The starting design is a 117-residue nanobody, and it sits against a largely helical face of its target, a formamidopyrimidine-DNA glycosylase H2TH domain protein from Actinomycetes.

Target sequence: MVAHLGPDLLGDDWNPHIAAGNLAANSQRPLGETLLDQKVMAGIGNVYCNELCFLSGHLPTTPVGMLADPLRLVMRAREMLWFNRSRLSRCTTGDTRPGRQLWVYGRAGQPCRRCGTLIEYDSTGRRVTYWCPSCQR

Starting nanobody: QVQLQESGGGLVQAGGSLRLSCKASGISVSDSFMTWYRQAPGKERELVALIFSDGSIFTVDSVKGRFTISRDNVQNTVYLEMNNLKPEDTAVYYCNALLFYLPPDYWGQGTQVTVSS

Computed backbone of the complex, before any changes:
Amino acid sequence: MVAHLGPDLLGDDWNPHIAAGNLAANSQRPLGETLLDQKVMAGIGNVYCNELCFLSGHLPTTPVGMLADPLRLVMRAREMLWFNRSRLSRCTTGDTRPGRQLWVYGRAGQPCRRCGTLIEYDSTGRRVTYWCPSCQR
Amino acid sequence: QVQLQESGGGLVQAGGSLRLSCKASGISVSDSFMTWYRQAPGKERELVALIFSDGSIFTVDSVKGRFTISRDNVQNTVYLEMNNLKPEDTAVYYCNALLFYLPPDYWGQGTQVTVSS
Repeated sequence: MVAHLGPDLLGDDWNPHIAAGNLAANSQRPLGETLLDQKVMAGIGNVYCNELCFLSGHLPTTPVGMLADPLRLVMRAREMLWFNRSRLSRCTTGDTRPGRQLWVYGRAGQPCRRCGTLIEYDSTGRRVTYWCPSCQR
Repeated sequence: QVQLQESGGGLVQAGGSLRLSCKASGISVSDSFMTWYRQAPGKERELVALIFSDGSIFTVDSVKGRFTISRDNVQNTVYLEMNNLKPEDTAVYYCNALLFYLPPDYWGQGTQVTVSS
């Protein structure tokens, strides 16, 4: 059973090459779906998935084959989870002040912190998604 | 402004040792994901070793047991201790820093390591 799960981002057996290979394995698969798949790598939930898509510059619907550097994305994911491992409020912006901690998640209708474009969202699926339509492609 | 300055490269005989240094300014090495890469002539840049912000490390199989990455948070410096050097270790070695909340990462200028047989 454990052999069928991806590397745990905070686990002792973390291997970024394995996680990057799993992430890139199906080039046409949407980025958001792939990040949430625990068989790719374990530990990413919906909040982090949306935030990582933003930081990658890609939409959750963008095929993973468009990633220039899958290894860098998985390393970023691990650092993000590690930074937040014992925090009550998740921070993906590096700014821990209240109201400034997230790039896109939960911020529909608010200005993107990078470009000022209003954050969009889609609540029609099983999981809500948020994105900046100017920063993400 | 973030700057990374590598040093410690040079010419060494096979079986010898070197310690590379990467001094950072504008960021803290303890808050960053720090990586050593190398690039031999005519080859693509390749990962050598990395240290996460928590201090855990990963070293590629080709240098495992010979190279050790470490850091000094007070001096804001990352090291690559290179032992039992082989001619195939000849390359320009680059330091790289990544902050999880910023899209661009940062690169040093590189330091040449040449291992003679």

Residues are numbered sequentially along each chain, without an antibody numbering scheme. Every structure and binding effect described here is computed, so however plausible, none has been measured.

The nanobody gathers around the target helix that carries R72, M75, R76, R78 and E79. From CDR1, F33 lies against the target's M75 and E79. In CDR2, F52 rests on W14, R78 and E79, S53 hydrogen-bonds to E79, D54 forms a salt bridge with R78, and F58 covers N15, P16 and H17. CDR3 offers its backbone to the target's R76, sets F100 among E79, M80, F83 and T92, and pairs D105 with R72.

## Trial 1: F52Y

Adding a hydroxyl to this CDR2 ring with F52Y leaves the ranking about where it was. The tyrosine hydrogen-bonds to the target's W14 and stays against R78, but gives up the contact with E79. Elsewhere, the binder's N96 gains a hydrogen bond to R72. These gains and losses may simply cancel, and F52 stays.

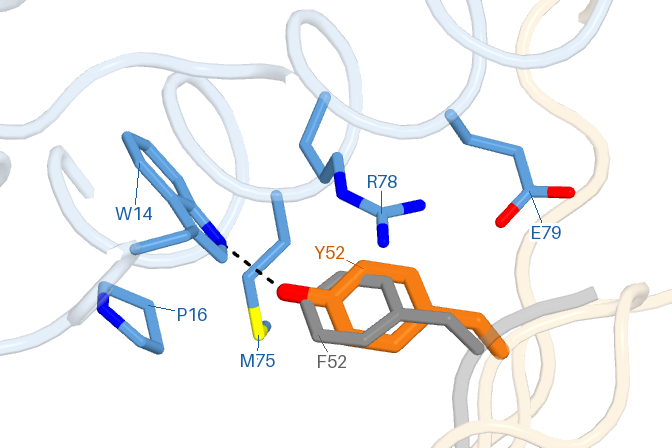
F52Y, with the old side chain in gray, the new one in orange, and target residues including W14, R78 and E79 in blue. The close-ups each come from a single predicted structure, whose polar contacts are dashed; the discussion ignores those that don't recur across predictions.

## Trial 2: F33L

The CDR1 mutation F33L ranks far higher than the starting design. Leucine touches the same target residues as phenylalanine, M75 and E79, so the contacts alone don't explain the gain. One possibility is that a smaller side chain lets the nanobody settle against the helix with less crowding. This becomes the best design so far.

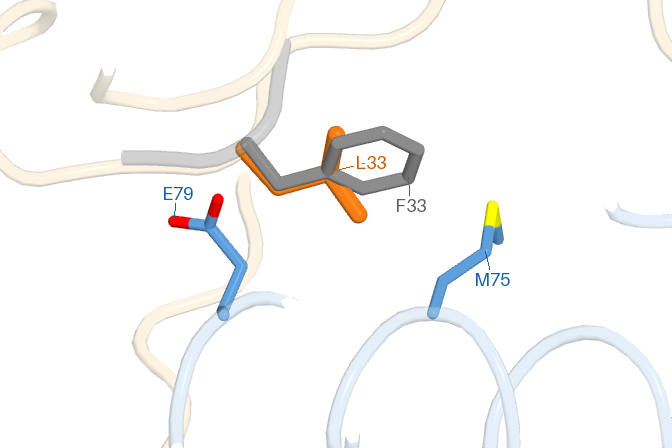
F33L beside the target's M75 and E79.

## Trial 3: D54T

D54T, in CDR2, is expected to leave affinity essentially unchanged. Threonine still leans on the target's W82 but has no charge to pair with R78. Losing that salt bridge costs nothing evident, perhaps because water competes well for charged groups at a protein surface. The mutation is not kept.

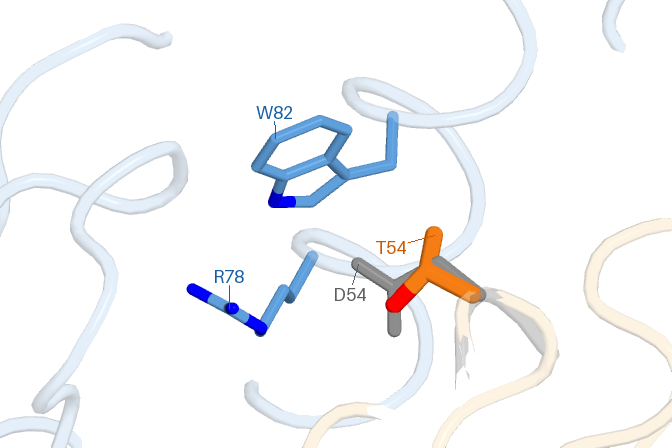
D54T with the target's R78 and W82.

## Trial 4: D54G

Removing the same side chain altogether, with D54G, ranks higher. The salt bridge to the target's R78 disappears and W82 is only grazed, so the design improves with less contact here. Glycine can adopt backbone angles that are awkward for both aspartate and threonine, which may relax the CDR2 turn. G54 joins L33 in the best design so far.

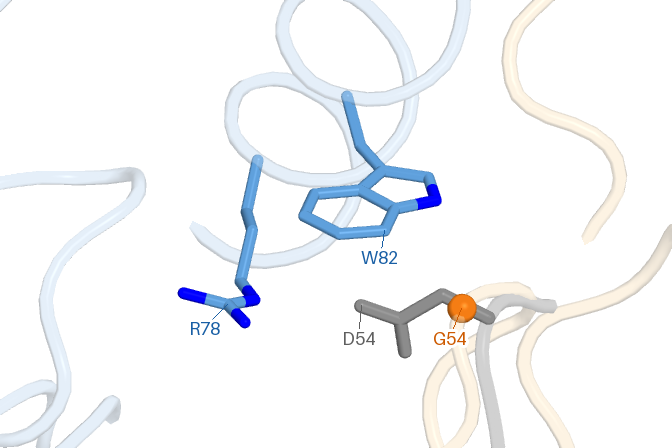
D54G next to R78 and W82 of the target.

## Trial 5: L33W

L33W is expected to reduce affinity sharply. Tryptophan keeps the contacts with the target's M75 and E79 and extends to R72, while the binder's framework residue L47 loses touch with H17. Given that leucine also outranks phenylalanine, the likely problem is bulk: a large ring may prop the two surfaces apart. L33 remains.

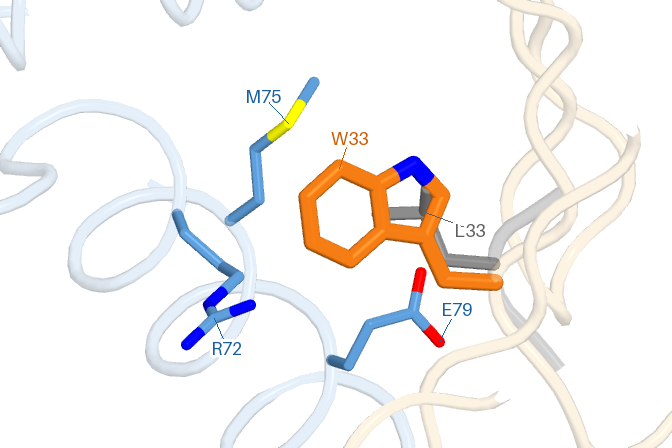
L33W among the target's R72, M75 and E79.

## Trial 6: F58H

With F58H in CDR2, the ranking hardly moves. Histidine stays against the target's P16 and H17 and adds a hydrogen bond to H17, but the contact with N15 goes, as does the one between the binder's L47 and H17. This patch appears to accept a polar ring without rewarding it, and F58 is retained.

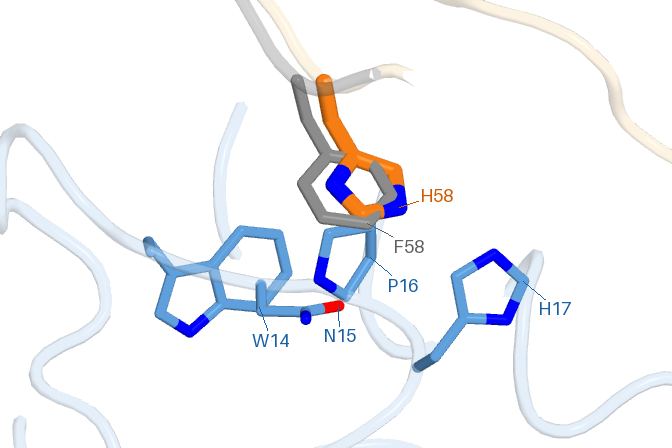
F58H alongside target residues W14, N15, P16 and H17.

## Trial 7: S53G

The CDR2 mutation S53G ranks lower than the best design so far. Serine hydrogen-bonds to the target's E79 through both its backbone and its hydroxyl, whereas glycine keeps only the backbone bond. A hydroxyl is a good partner for a carboxylate, and its loss probably explains the drop. What helps at neighboring position 54 doesn't transfer, so S53 stays.

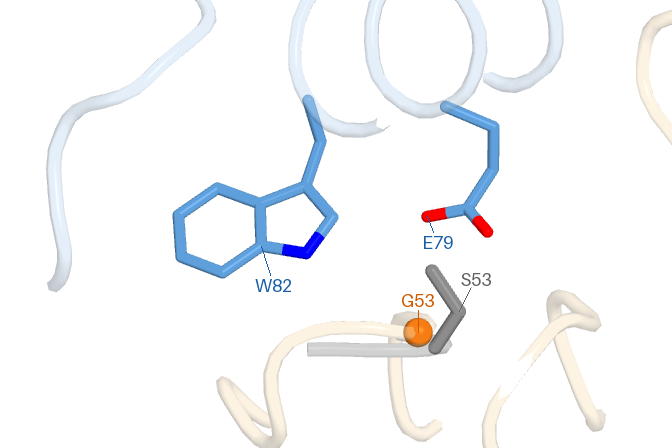
S53G with the target's E79 and W82.

## Trial 8: F100K

F100K, in CDR3, ranks far lower. Phenylalanine nestles among the target's E79, M80, F83 and T92, with its backbone bonded to R76. The lysine variant yields no reliable binding arrangement, so its contacts can't be described. A flexible, charged side chain is plausibly a poor substitute for a ring beside M80 and F83, and the mutation is dropped.

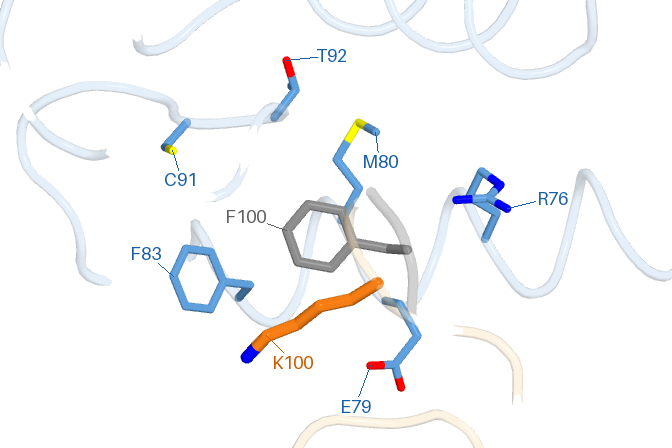
F100K and the target site around R76, E79, M80, F83 and T92.

## Trial 9: F100L

Putting leucine there instead, F100L, is also expected to reduce affinity greatly. It preserves the backbone bond to the target's R76 and the contacts with E79, M80 and F83, but no longer reaches T92, which the binder's Y101 now touches. Further along CDR3, L102 and P103 lose their backbone bonds to R76.

Being hydrophobic is evidently not enough. The size and flat shape of phenylalanine may both fill the site and position the rest of the loop. F100 is kept.

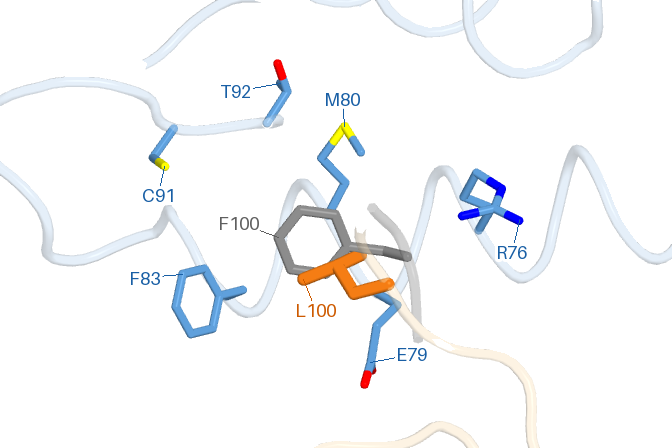
F100L near the target's R76, E79, M80, F83 and T92.

## Trial 10: D105S

D105S, near the end of CDR3, makes no real difference to the ranking. The salt bridge with the target's R72 gives way to a faint contact. A backbone hydrogen bond from the binder's Y101 to R114, present in the best design so far, also vanishes. Neither seems to contribute much, but with nothing gained, D105 stays.

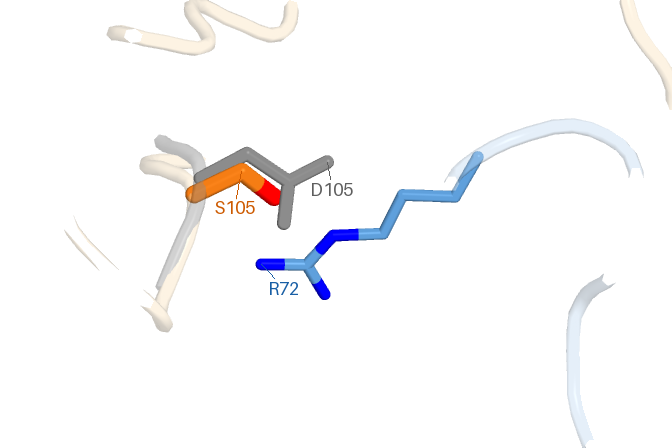
D105S facing the target's R72.

## Trial 11: Y101L

The CDR3 mutation Y101L ranks far lower. Tyrosine lies along the target loop at T93 and G94, with its backbone bonded to R114, while leucine moves over to M80 and T92. The binder's F100 now touches G94 and its L50 meets M75, but L102 and P103 lose their backbone bonds to R76.

That loss echoes F100L and suggests that the neighboring aromatic rings together hold CDR3 in place. Y101 remains.

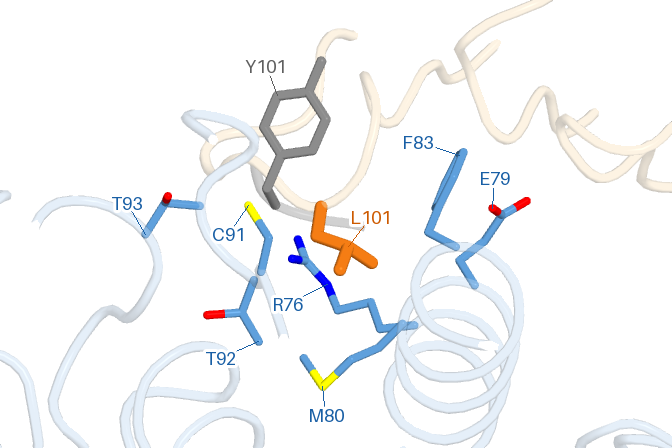
Y101L with target residues including R76, M80, T92 and T93.

## Trial 12: D31T

Predicted affinity is about the same after D31T in CDR1. Aspartate and threonine both sit at the fringe of the interface, only just brushing the target's E79, so removing the negative charge probably relieves little repulsion. The bond between the binder's Y101 and R114 again disappears without evident cost. The mutation is not carried forward.

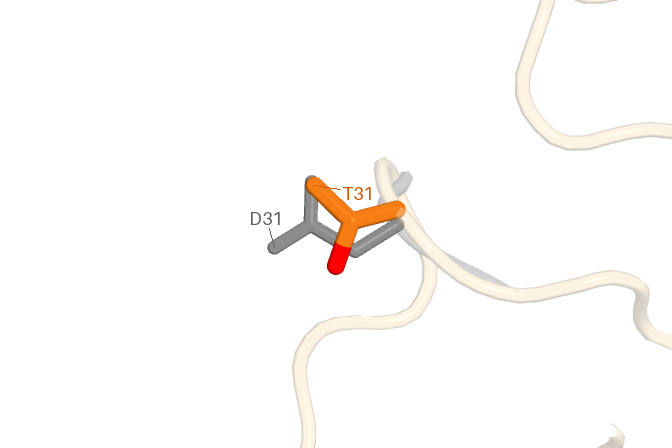
D31T, with no target residue close enough to be drawn.

## Trial 13: L98V

Shortening a CDR3 side chain with L98V is expected to reduce affinity. Leucine lies against the target's R72 and R76, whose long carbon stems offer a nonpolar surface despite their charged tips. Valine leaves R72 and scarcely reaches R76, so it seems too short for the job. The design keeps L98.

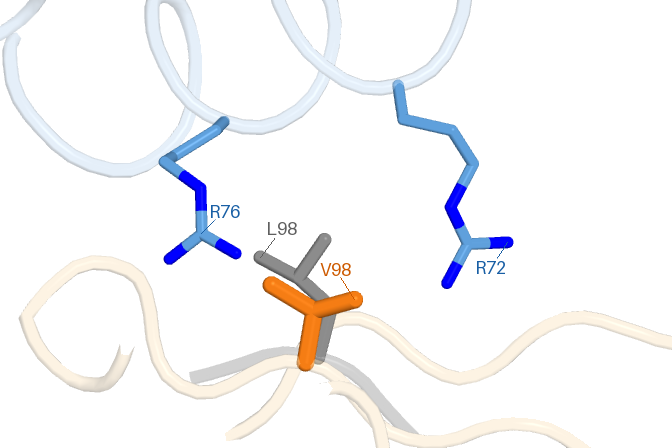
L98V beside the target's R72 and R76.

## Trial 14: L102A

L102A, also in CDR3, ranks about level with the best design so far. Leucine meets the target's R76 through a backbone hydrogen bond, while alanine makes only slight contact. The binder's P103 trades its own bond to R76 for simple packing, and the links from L47 to H17 and Y101 to R114 are lost.

This tempers the earlier lesson: losing these R76 bonds is unlikely to be the whole reason F100L and Y101L fare so poorly. L102 stays.

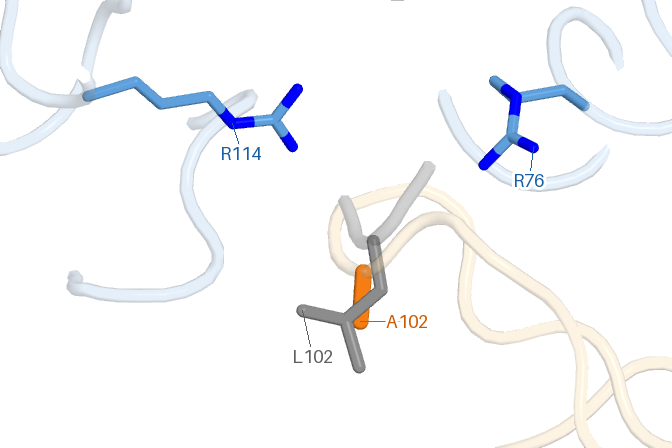
L102A with R76 and R114 of the target.

## Trial 15: L33S

Back in CDR1, L33S is expected to leave affinity much as it is. Serine leaves the target's M75 but hydrogen-bonds to E79 through both backbone and side chain, while the binder's L50 and F52 take up contact with M75. That a small polar residue matches leucine supports the idea that avoiding bulk matters most here. L33 is retained.

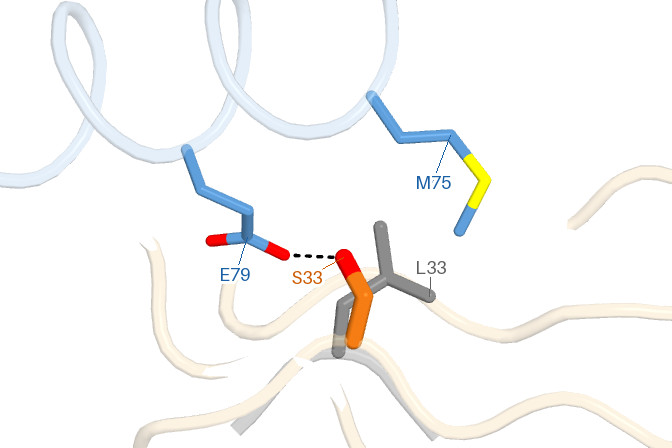
L33S near the target's M75 and E79.

## Trial 16: P104E

The CDR3 mutation P104E is expected to enhance affinity. Proline only skims the target's R72, whereas glutamate forms a salt bridge with R114, and the backbone bond from the binder's Y101 to that arginine is lost. The new charge pair is the likely benefit, although removing proline may also free the loop. E104 joins L33 and G54 in the best design so far.

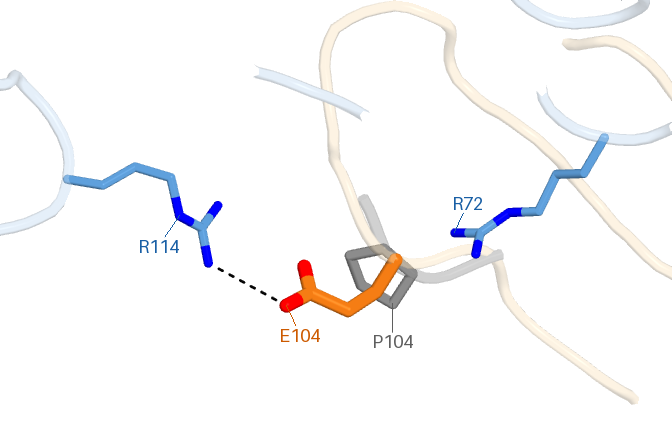
P104E with the target's R72 and R114.

## Trial 17: F58Y

F58Y, in CDR2, leaves the ranking effectively unchanged. Tyrosine covers the target's N15, P16 and H17 just as phenylalanine does, and its hydroxyl finds no new partner. As with histidine, a different ring is tolerated without advantage, so F58 stays.

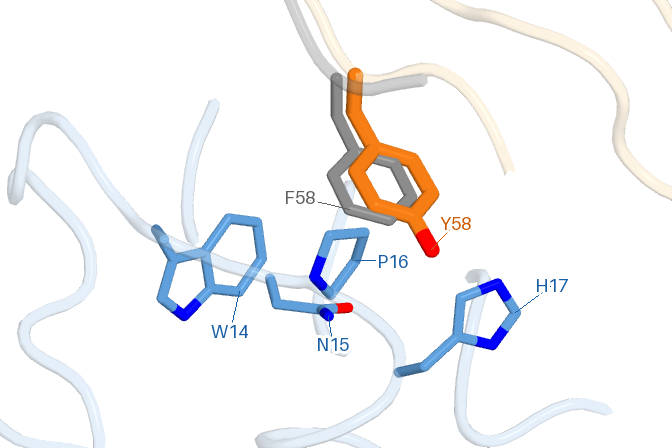
F58Y against target residues W14, N15, P16 and H17.

## The final design

The best design overall carries F33L, D54G and P104E. It ranks far higher than the start, and its interface is predicted with confidence.

Final nanobody: QVQLQESGGGLVQAGGSLRLSCKASGISVSDSLMTWYRQAPGKERELVALIFSGGSIFTVDSVKGRFTISRDNVQNTVYLEMNNLKPEDTAVYYCNALLFYLPEDYWGQGTQVTVSS

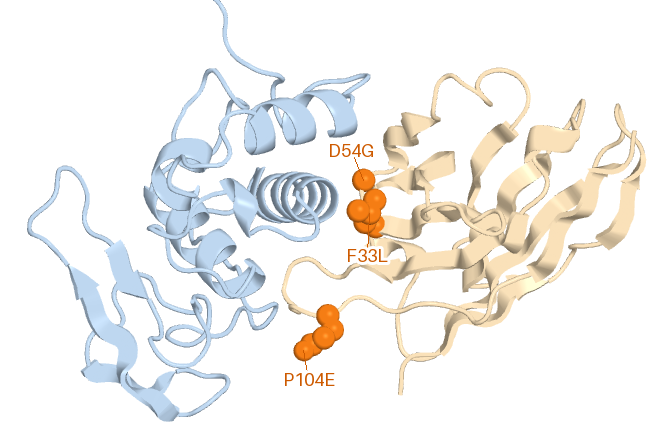
The final complex, with the target in pale blue, the binder in pale orange, and the side chains that differ from the start as orange spheres.

## What this target wants from a binder

The predictions favor an aromatic pair in CDR3, with the binder's F100 set among the target's E79, M80, F83 and T92, and Y101 lying along T93 and G94. Leucine at either position, or lysine at 100, is expected to reduce affinity greatly. Nearby, position 98 does better with leucine's reach toward R76 than with valine.

Against the target's M75 and E79, the predictions favor a modest side chain at binder position 33, either leucine or serine, and strongly disfavor phenylalanine and tryptophan. In CDR2, they favor serine at 53 to hydrogen-bond with E79, followed by glycine at 54. The rings at 52 and 58 are more forgiving, accepting tyrosine and, at 58, histidine.

Charge pairs need judging one by one. Glutamate at binder position 104, facing the target's R114, is predicted to help, while the bridges from D54 to R78 and D105 to R72 appear dispensable. Above all, the predictions favor keeping the CDR3 rings and the serine hydroxyl at 53 while avoiding bulk at position 33.